Mutating an antibody against a Spo0A-like protein

The surface this antibody covers is mostly helical, a mix of aromatic side chains and glutamates with a short loop at one edge. It belongs to the sporulation initiation factor Spo0A-like protein from Frisingicoccus, and the sequence used may be just one domain of it. The binder is an Fv, with heavy chain (HC) and light chain (LC) variable domains.

Target: MMSTLELKIREILLQARISKAYKGYPFLEYAIYLVIENESRLCHIYNEVYVKVAEHFGVAPTAVEKNLRTLRDAFWQNSGYEYFKEQCGVILYNRPFPREIIEILAEQVEKEMRKEQQ

Starting antibody: VH: EVQLQQSGPELEKPGASVKISCMASGYTSTFDIINWVKQSNGKSLEWIGNINMDNDYPRYNQKFKDKATLTVDKSSSTAYMQLKSLTSEDSAVYYCARTVFIGIPLKVIEYWGQGTSVTVSS VL: DIVMTQSPATLSVTPGDRVSLSCRASQSIGNSLHWYQQKSHESPRLLIKYASETVIPSRFSGSGSGSDFTLSINSVEPEDVGVYYCQNDYTIPYTFGSGTKLEIK

Structure prediction before any mutation:
Amino acid sequence: MMSTLELKIREILLQARISKAYKGYPFLEYAIYLVIENESRLCHIYNEVYVKVAEHFGVAPTAVEKNLRTLRDAFWQNSGYEYFKEQCGVILYNRPFPREIIEILAEQVEKEMRKEQQ
Amino acid sequence: EVQLQQSGPELEKPGASVKISCMASGYTSTFDIINWVKQSNGKSLEWIGNINMDNDYPRYNQKFKDKATLTVDKSSSTAYMQLKSLTSEDSAVYYCARTVFIGIPLKVIEYWGQGTSVTVSS
Amino acid sequence: DIVMTQSPATLSVTPGDRVSLSCRASQSIGNSLHWYQQKSHESPRLLIKYASETVIPSRFSGSGSGSDFTLSINSVEPEDVGVYYCQNDYTIPYTFGSGTKLEIK
């Protein structure tokens, strides 16, 4: 059974055209959840996000980081710039770090959740 | 249906090693994690660690890191736990148990093997 | 490590009683707590996940969040005899309470 938050995260990933076929997809989902739970985790991304994602899925933290970078590259090549500009109101001048994608998408999820609770 | 079949009872001498198997069958998820739990005196439960069947990546409770070694044989869907330097304190029932992922952030240890009794003679 | 404290250690009851079993965590774990039942000579069996979600509709219910949790049995039956464990799922090492043994008088 999926929570309202989980459904919103998946909806936003779909709108951003982030494919479930990437190994990094579940890592990104959970990373977004962790940042929504505690946004200060962005200040120590490796220990507060990547290590926790790795523990949750039973993988090495370096595998989390690697697969998120692969997903970042695919996102930037496809339509990620347009999605951030049109849907999130964010203009990126350079290819983002995975942390920046996590931060922007977490903020978008929270924004959409607030709208639906009005 | 998920099933975990463990190897049979072990009787060993102090100082020996033993290797317990746990064969998984049935439903598998994208992440296939097997946990190991020690039950002492028929009551006390302690998490030993877990291992991802797909990438052979173990994690340990620090209490057990020098006692237990977790491995997998992916081709036979079998997880193993080796206990070394056995003492009478290692006499217990050992369970393997599978993590089930039910969504973000939800997971739970749900399916348990039948248990393997290890007896260390004095 | 997060210490899980269960009380009482043993609970002797009459069939039909409504009973409550307590579990306290040494720090807040949100709702990351599960309840297991272990009958004599059997493996543990999951009853309640995430504090309150019943695995199978039954006489069992769970409540609580943070550090204080309760397992309730609406009307105890003889088949409920066994040991009940709470388990922290918040962070590794995952830890279990020492158990509450349920007995019929």

Numbering runs sequentially along each chain, with no antibody scheme applied. Antibody residues carry an HC or LC label, and all others belong to the target. The structures and binding effects described here all come from computation, and none is an experimental observation.

At the start, CDR-H1 and CDR-H2 cover the target's E55 to A60 stretch, where a helix ends in a loop, along with P26 and F27. CDR-H3 reaches from H56 across to E6, E29, Y30 and Y33, while the light chain meets M1 and E55. Each variant is built on the running best and compared with it.

1. HC F101H changes a CDR-H3 phenylalanine that rests against target H56 and F57. The mutation is predicted to be neutral, and the starting design stays the running best. Histidine keeps both neighbors and adds a hydrogen bond to the H56 backbone. The new bond may only repay the cost of tucking a more polar ring into the interface.

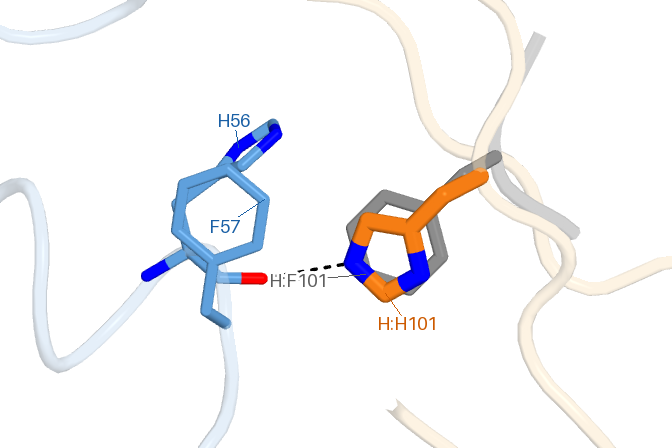
HC F101H beside target H56 and F57, with the old side chain in gray, the new one in orange and target residues in blue. In every panel, a dashed line is a polar contact in that particular model; only those that persist from model to model count as bonds in the text.

2. HC I33Y + HC N55D replaces a CDR-H1 isoleucine that contacts target F57 and a CDR-H2 asparagine that grazes G58 and V59. This variant is predicted to bind far worse and is dropped. It cannot be placed reliably on the target, so its contacts are unknown. The tyrosine may be too bulky, or the new charge unwelcome, but the pair does not separate these possibilities.

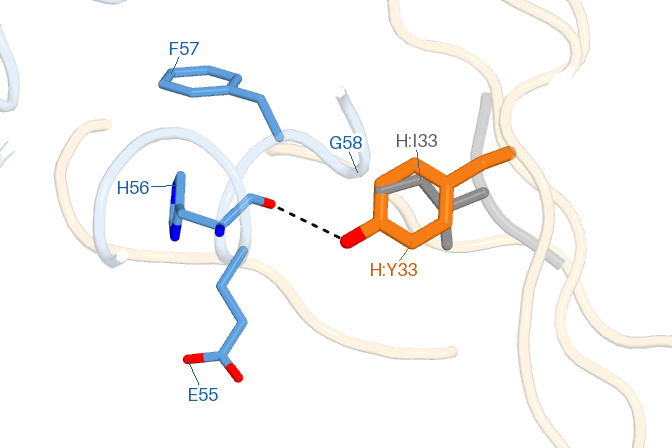
HC I33Y with target E55, H56, F57 and G58.

3. HC I33F + HC Y57K alters the same isoleucine next to target F57, plus a CDR-H2 tyrosine lying against V59 and A60. Predicted affinity decreases sharply, so neither is kept. Again no trustworthy binding pose emerges. Both variants with a ring at HC 33 fare badly, which could mean space is tight there, though each has a second mutation that might be responsible.

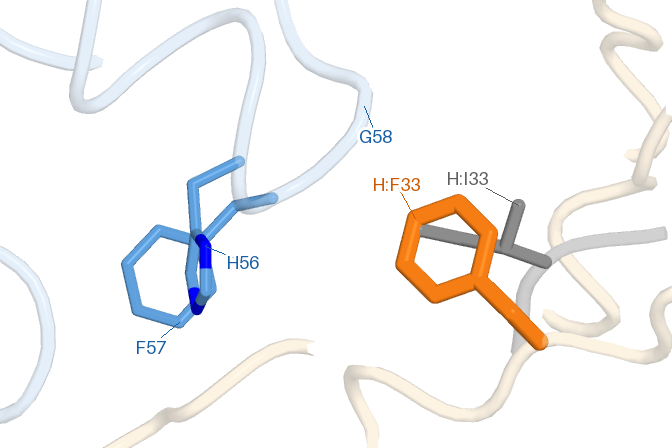
HC I33F with target H56, F57 and G58.

4. HC N55A trims the asparagine at the fringe of target G58 and V59. The variant is predicted to bind better and becomes the running best. Alanine stays just as peripheral, so the contacts do not explain the gain. Possibly a small nonpolar group sits more easily beside this loop than an amide that finds no partner on the target.

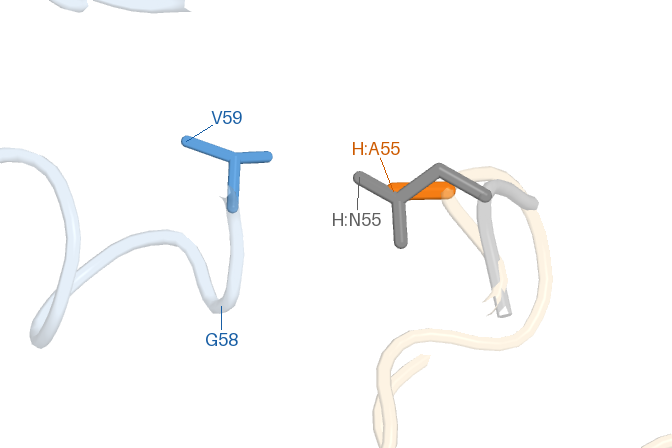
HC N55A near target G58 and V59.

5. HC K107L + LC Y94R exchanges a CDR-H3 lysine that leans on target H56 and a CDR-L3 tyrosine that brushes E55. The pair is predicted to be deleterious and is set aside. Leucine still meets H56, but HC F101 loses its contact with that histidine. The arginine finds no stable partner, a reminder that putting a positive charge near a glutamate does not guarantee a salt bridge. Either mutation could account for the decline.

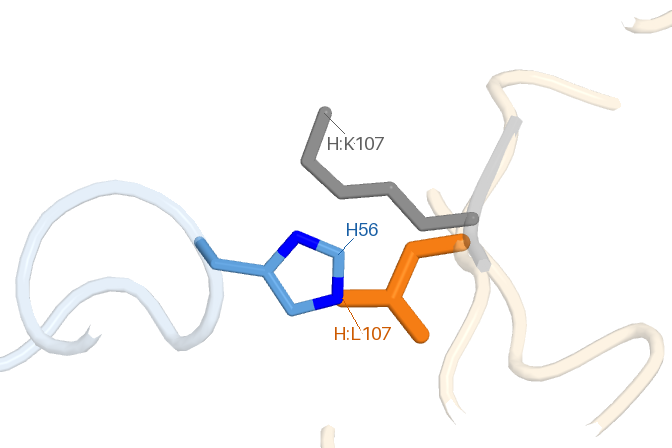
HC K107L next to target H56.

6. HC L106R replaces a CDR-H3 leucine that makes only glancing contact with target H56. Predicted affinity increases, and the arginine joins HC A55 in the running best. Its contact with H56 is equally faint, leaving no direct explanation. A positive charge may suit a loop that lies near target E6 and E29, and arginine generally tolerates solvent better than leucine does.

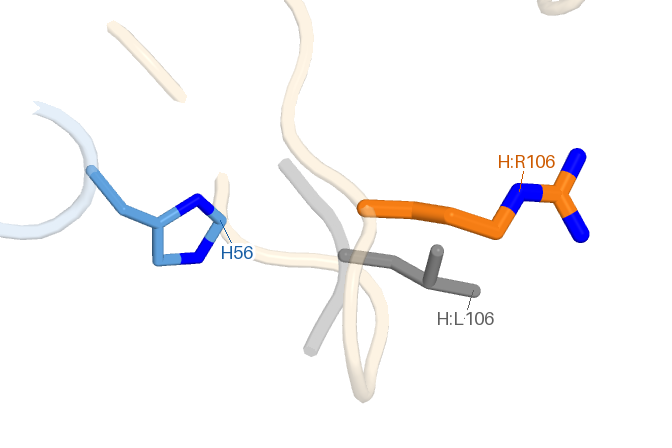
HC L106R near target H56.

7. HC Y57Q + HC F101L removes two aromatic rings, the first against target V59 and A60 and the second against H56 and F57. The result is predicted to bind much worse and is discarded. Both replacements keep those neighbors, and the backbones of HC G103 and HC P105 even gain hydrogen bonds to H56, although HC R59 loses its contact with E55. Reaching the same residues may be no substitute for the broad, rigid face of a ring.

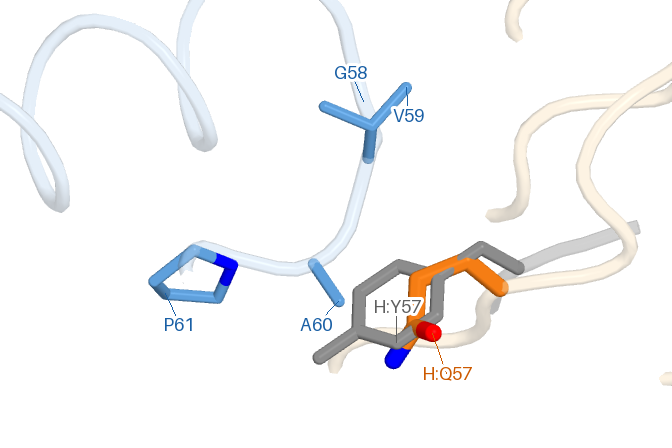
HC Y57Q with target G58, V59, A60 and P61.

8. HC I104G strips the side chain from a CDR-H3 isoleucine that touches target E6, E29, Y30 and Y33 and hydrogen bonds to E6 through its backbone. The predicted effect is neutral, leaving the running best unchanged. Glycine only skims M2, E6, R10 and E29. However, HC P105 and HC R106 now touch E6, and the HC P105 backbone bonds to H56, so the loop seems able to compensate by resettling.

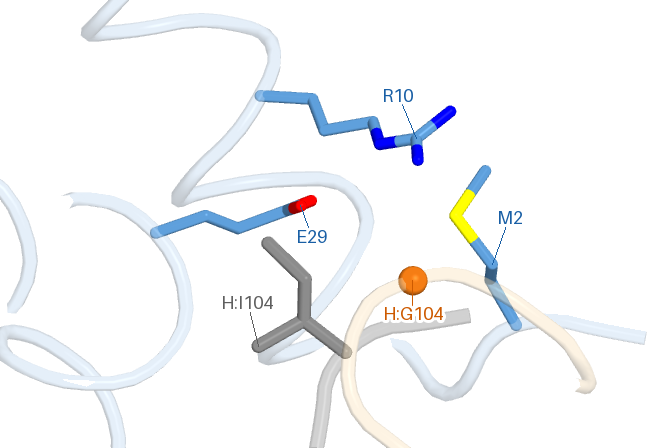
HC I104G with target M2, R10 and E29, the old binder laid onto the new pose.

9. LC I92P changes a CDR-L3 isoleucine that sits against target E55 and forms a backbone hydrogen bond with it. Predicted affinity is about the same, and the mutation is not kept. Proline preserves the side-chain contact but, having no backbone NH, loses the bond. That bond apparently contributes little overall.

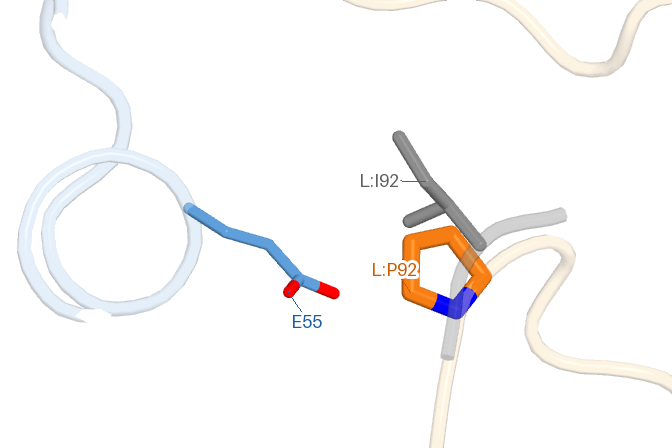
LC I92P beside target E55.

10. HC G103S + LC I92L changes a CDR-H3 glycine just within reach of target E6, together with the same isoleucine at E55. The combination is predicted to be beneficial, and both mutations enter the running best. Serine hydrogen bonds to E6, a natural role for a hydroxyl beside a carboxylate. Leucine touches E55 without the backbone bond, much as proline did. The serine offers a plausible explanation, but neither mutation is tested alone.

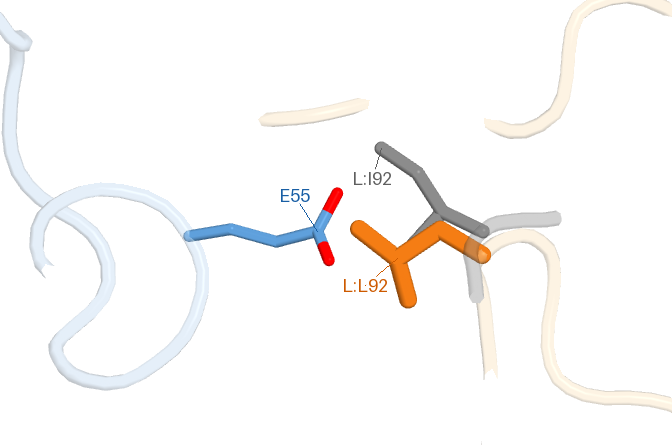
LC I92L beside target E55.

11. HC P105I + HC K107N replaces a CDR-H3 proline lying against target E6, Y30 and Y33, and the lysine at H56. The variant is predicted to bind about as well as the running best and is not adopted. Isoleucine adds E29 and a backbone hydrogen bond to H56, while asparagine bonds to both the backbone and side chain of H56. Meanwhile HC I104 trades E6, Y30 and Y33 for Y25 and P26. The loop appears to redistribute its contacts with no net benefit.

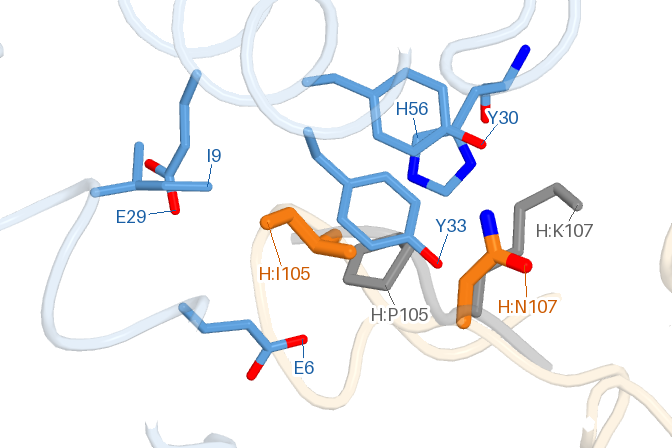
HC P105I + HC K107N with target E6, I9, E29, Y30, Y33 and H56.

12. HC N52Y + HC Y57L alters two CDR-H2 residues: an asparagine that hydrogen bonds to the target F57 backbone and touches G58, and the tyrosine over V59 and A60. The pair is predicted to be strongly deleterious and is dropped. No dependable pose is found. A large ring may not fit where the asparagine approaches the backbone so closely, but the loss of HC Y57 could also be enough.

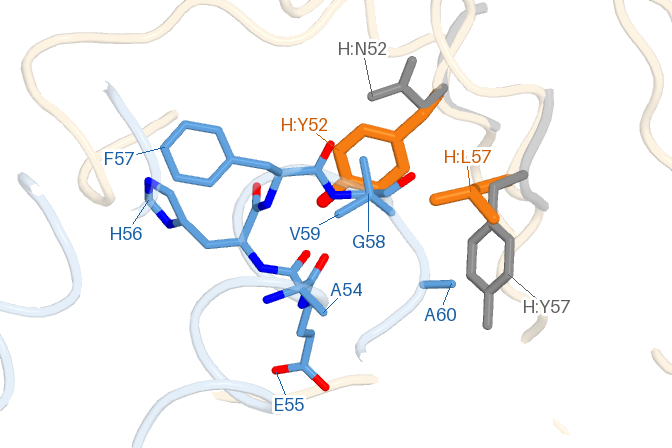
HC N52Y + HC Y57L with target A54 through A60, the variant laid onto the earlier design's pose.

13. HC Y57V changes only the tyrosine that covers target V59 and A60. Predicted affinity decreases steeply, and the tyrosine stays. Valine reaches V59 but no longer A60. This variant isolates the position, showing that a substitution here can do great damage by itself. Since the lysine, glutamine and leucine variants also fare badly, the likely requirement is a large flat side chain, beyond simple length or hydrophobicity.

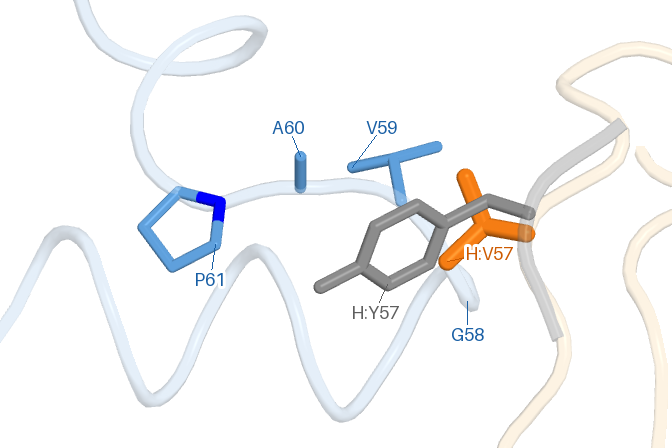
HC Y57V with target G58, V59, A60 and P61.

14. HC P105L + LC T91N replaces the proline at target E6, Y30 and Y33, and a CDR-L3 threonine with no persistent target contact. This variant is predicted to bind better and takes over as the running best. Leucine keeps the proline's neighbors, adds E29 and makes a backbone hydrogen bond to E6, while HC I104 shifts toward Y25 and P26. The asparagine only grazes K52. Freeing a backbone NH for E6 may help, as the isoleucine in variant 11 lacked that bond, though the light-chain mutation could share the credit.

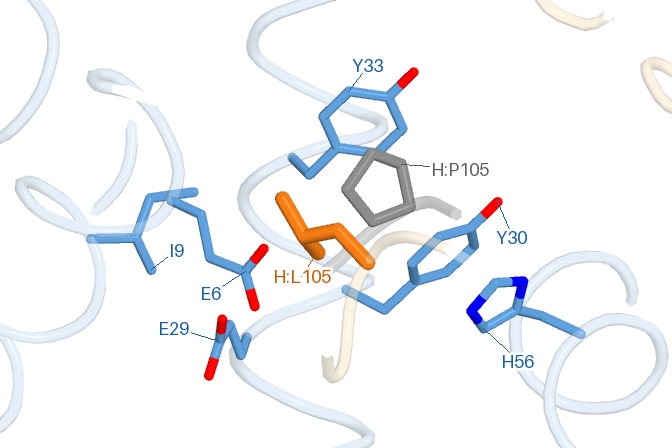
HC P105L with target E6, I9, E29, Y30, Y33 and H56.

15. HC I104F enlarges the isoleucine that now lies against target Y25, P26, E29 and F57, with backbone hydrogen bonds to E6 and H56. The change is predicted to be neutral and is not carried forward. Phenylalanine retains all of these and also reaches R10. With glycine tolerated earlier, side-chain size seems to matter little at this position.

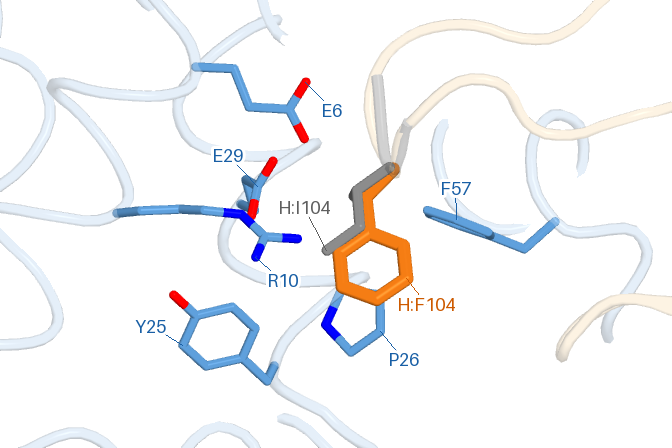
HC I104F with target E6, R10, Y25, P26, E29 and F57.

16. HC F31V + HC Y57N swaps a CDR-H1 phenylalanine nestled against target P26, F27 and F57, and the tyrosine at V59 and A60. The variant is predicted to bind worse and is rejected. Valine retains only a faint contact with F57. Asparagine touches G58 and V59 and bonds to the G58 backbone but misses A60, and HC R59 lets go of A54. Lost aromatic surface probably outweighs the new bond, though the share due to each ring is unknown.

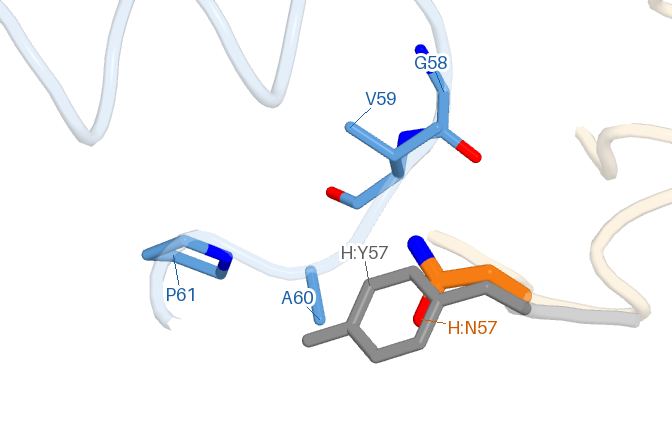
HC Y57N with target G58, V59, A60 and P61.

17. HC L105A shortens the leucine that contacts target E6, E29, Y30 and Y33 and bonds to E6 through its backbone. Predicted affinity holds steady, so the running best keeps its leucine. Alanine loses E29 but preserves the other contacts and the hydrogen bond. This fits the idea that the backbone matters more here than a long side chain.

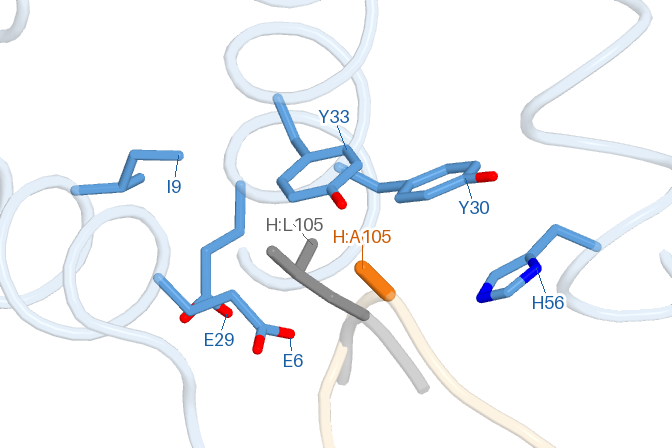
HC L105A with target E6, I9, E29, Y30, Y33 and H56.

The overall best is variant 14, which carries HC N55A + HC G103S + HC P105L + HC L106R + LC T91N + LC I92L. It is predicted to bind far better than the starting antibody, and its interface is modelled with confidence. In this complex, HC R106 also hydrogen bonds to the backbone of target M1.

Final antibody: VH: EVQLQQSGPELEKPGASVKISCMASGYTSTFDIINWVKQSNGKSLEWIGNINMDADYPRYNQKFKDKATLTVDKSSSTAYMQLKSLTSEDSAVYYCARTVFISILRKVIEYWGQGTSVTVSS VL: DIVMTQSPATLSVTPGDRVSLSCRASQSIGNSLHWYQQKSHESPRLLIKYASETVIPSRFSGSGSGSDFTLSINSVEPEDVGVYYCQNDYNLPYTFGSGTKLEIK

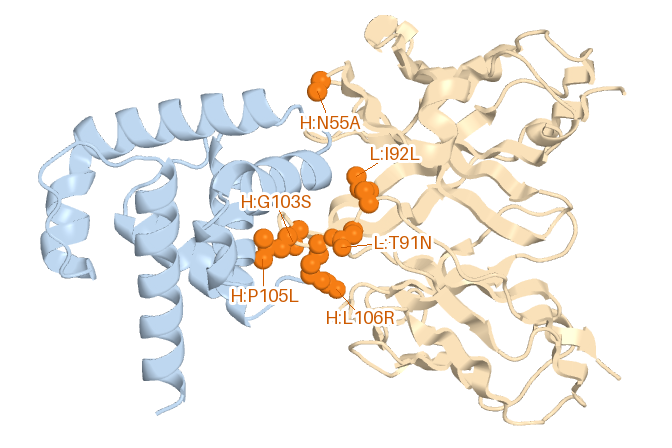
The whole final complex, with the target in pale blue, the binder in pale orange and side chains that differ from the start as orange spheres.

What does this target want from a binder? The predictions favor firm coverage of its H56 to A60 stretch. The clearest preference is for tyrosine at HC 57, over V59 and A60. Around it, the best design keeps HC F31 and a compact HC I33 against F57, a ring at HC 101 beside H56, and HC N52 and HC R59 as hydrogen-bond partners for the target backbone. Support for these is weaker, since most were changed only in pairs and HC R59 was never varied.

Near target E6, the predictions favor hydrogen-bond donors, with serine at HC 103 and a free backbone NH at HC 105, although both arrived with other mutations. At the margins they favor alanine at HC 55 and arginine at HC 106, while side-chain size at HC 104 and HC 105 is flexible. They argue against replacing HC Y57 with a nonaromatic residue and, more tentatively, against crowding HC 33 or HC 52 with a ring. Extra hydrogen bonds to H56 bring no predicted gain in variants 1, 7 and 11, so a longer list of contacts is a poor reason to give up a well-placed aromatic side chain.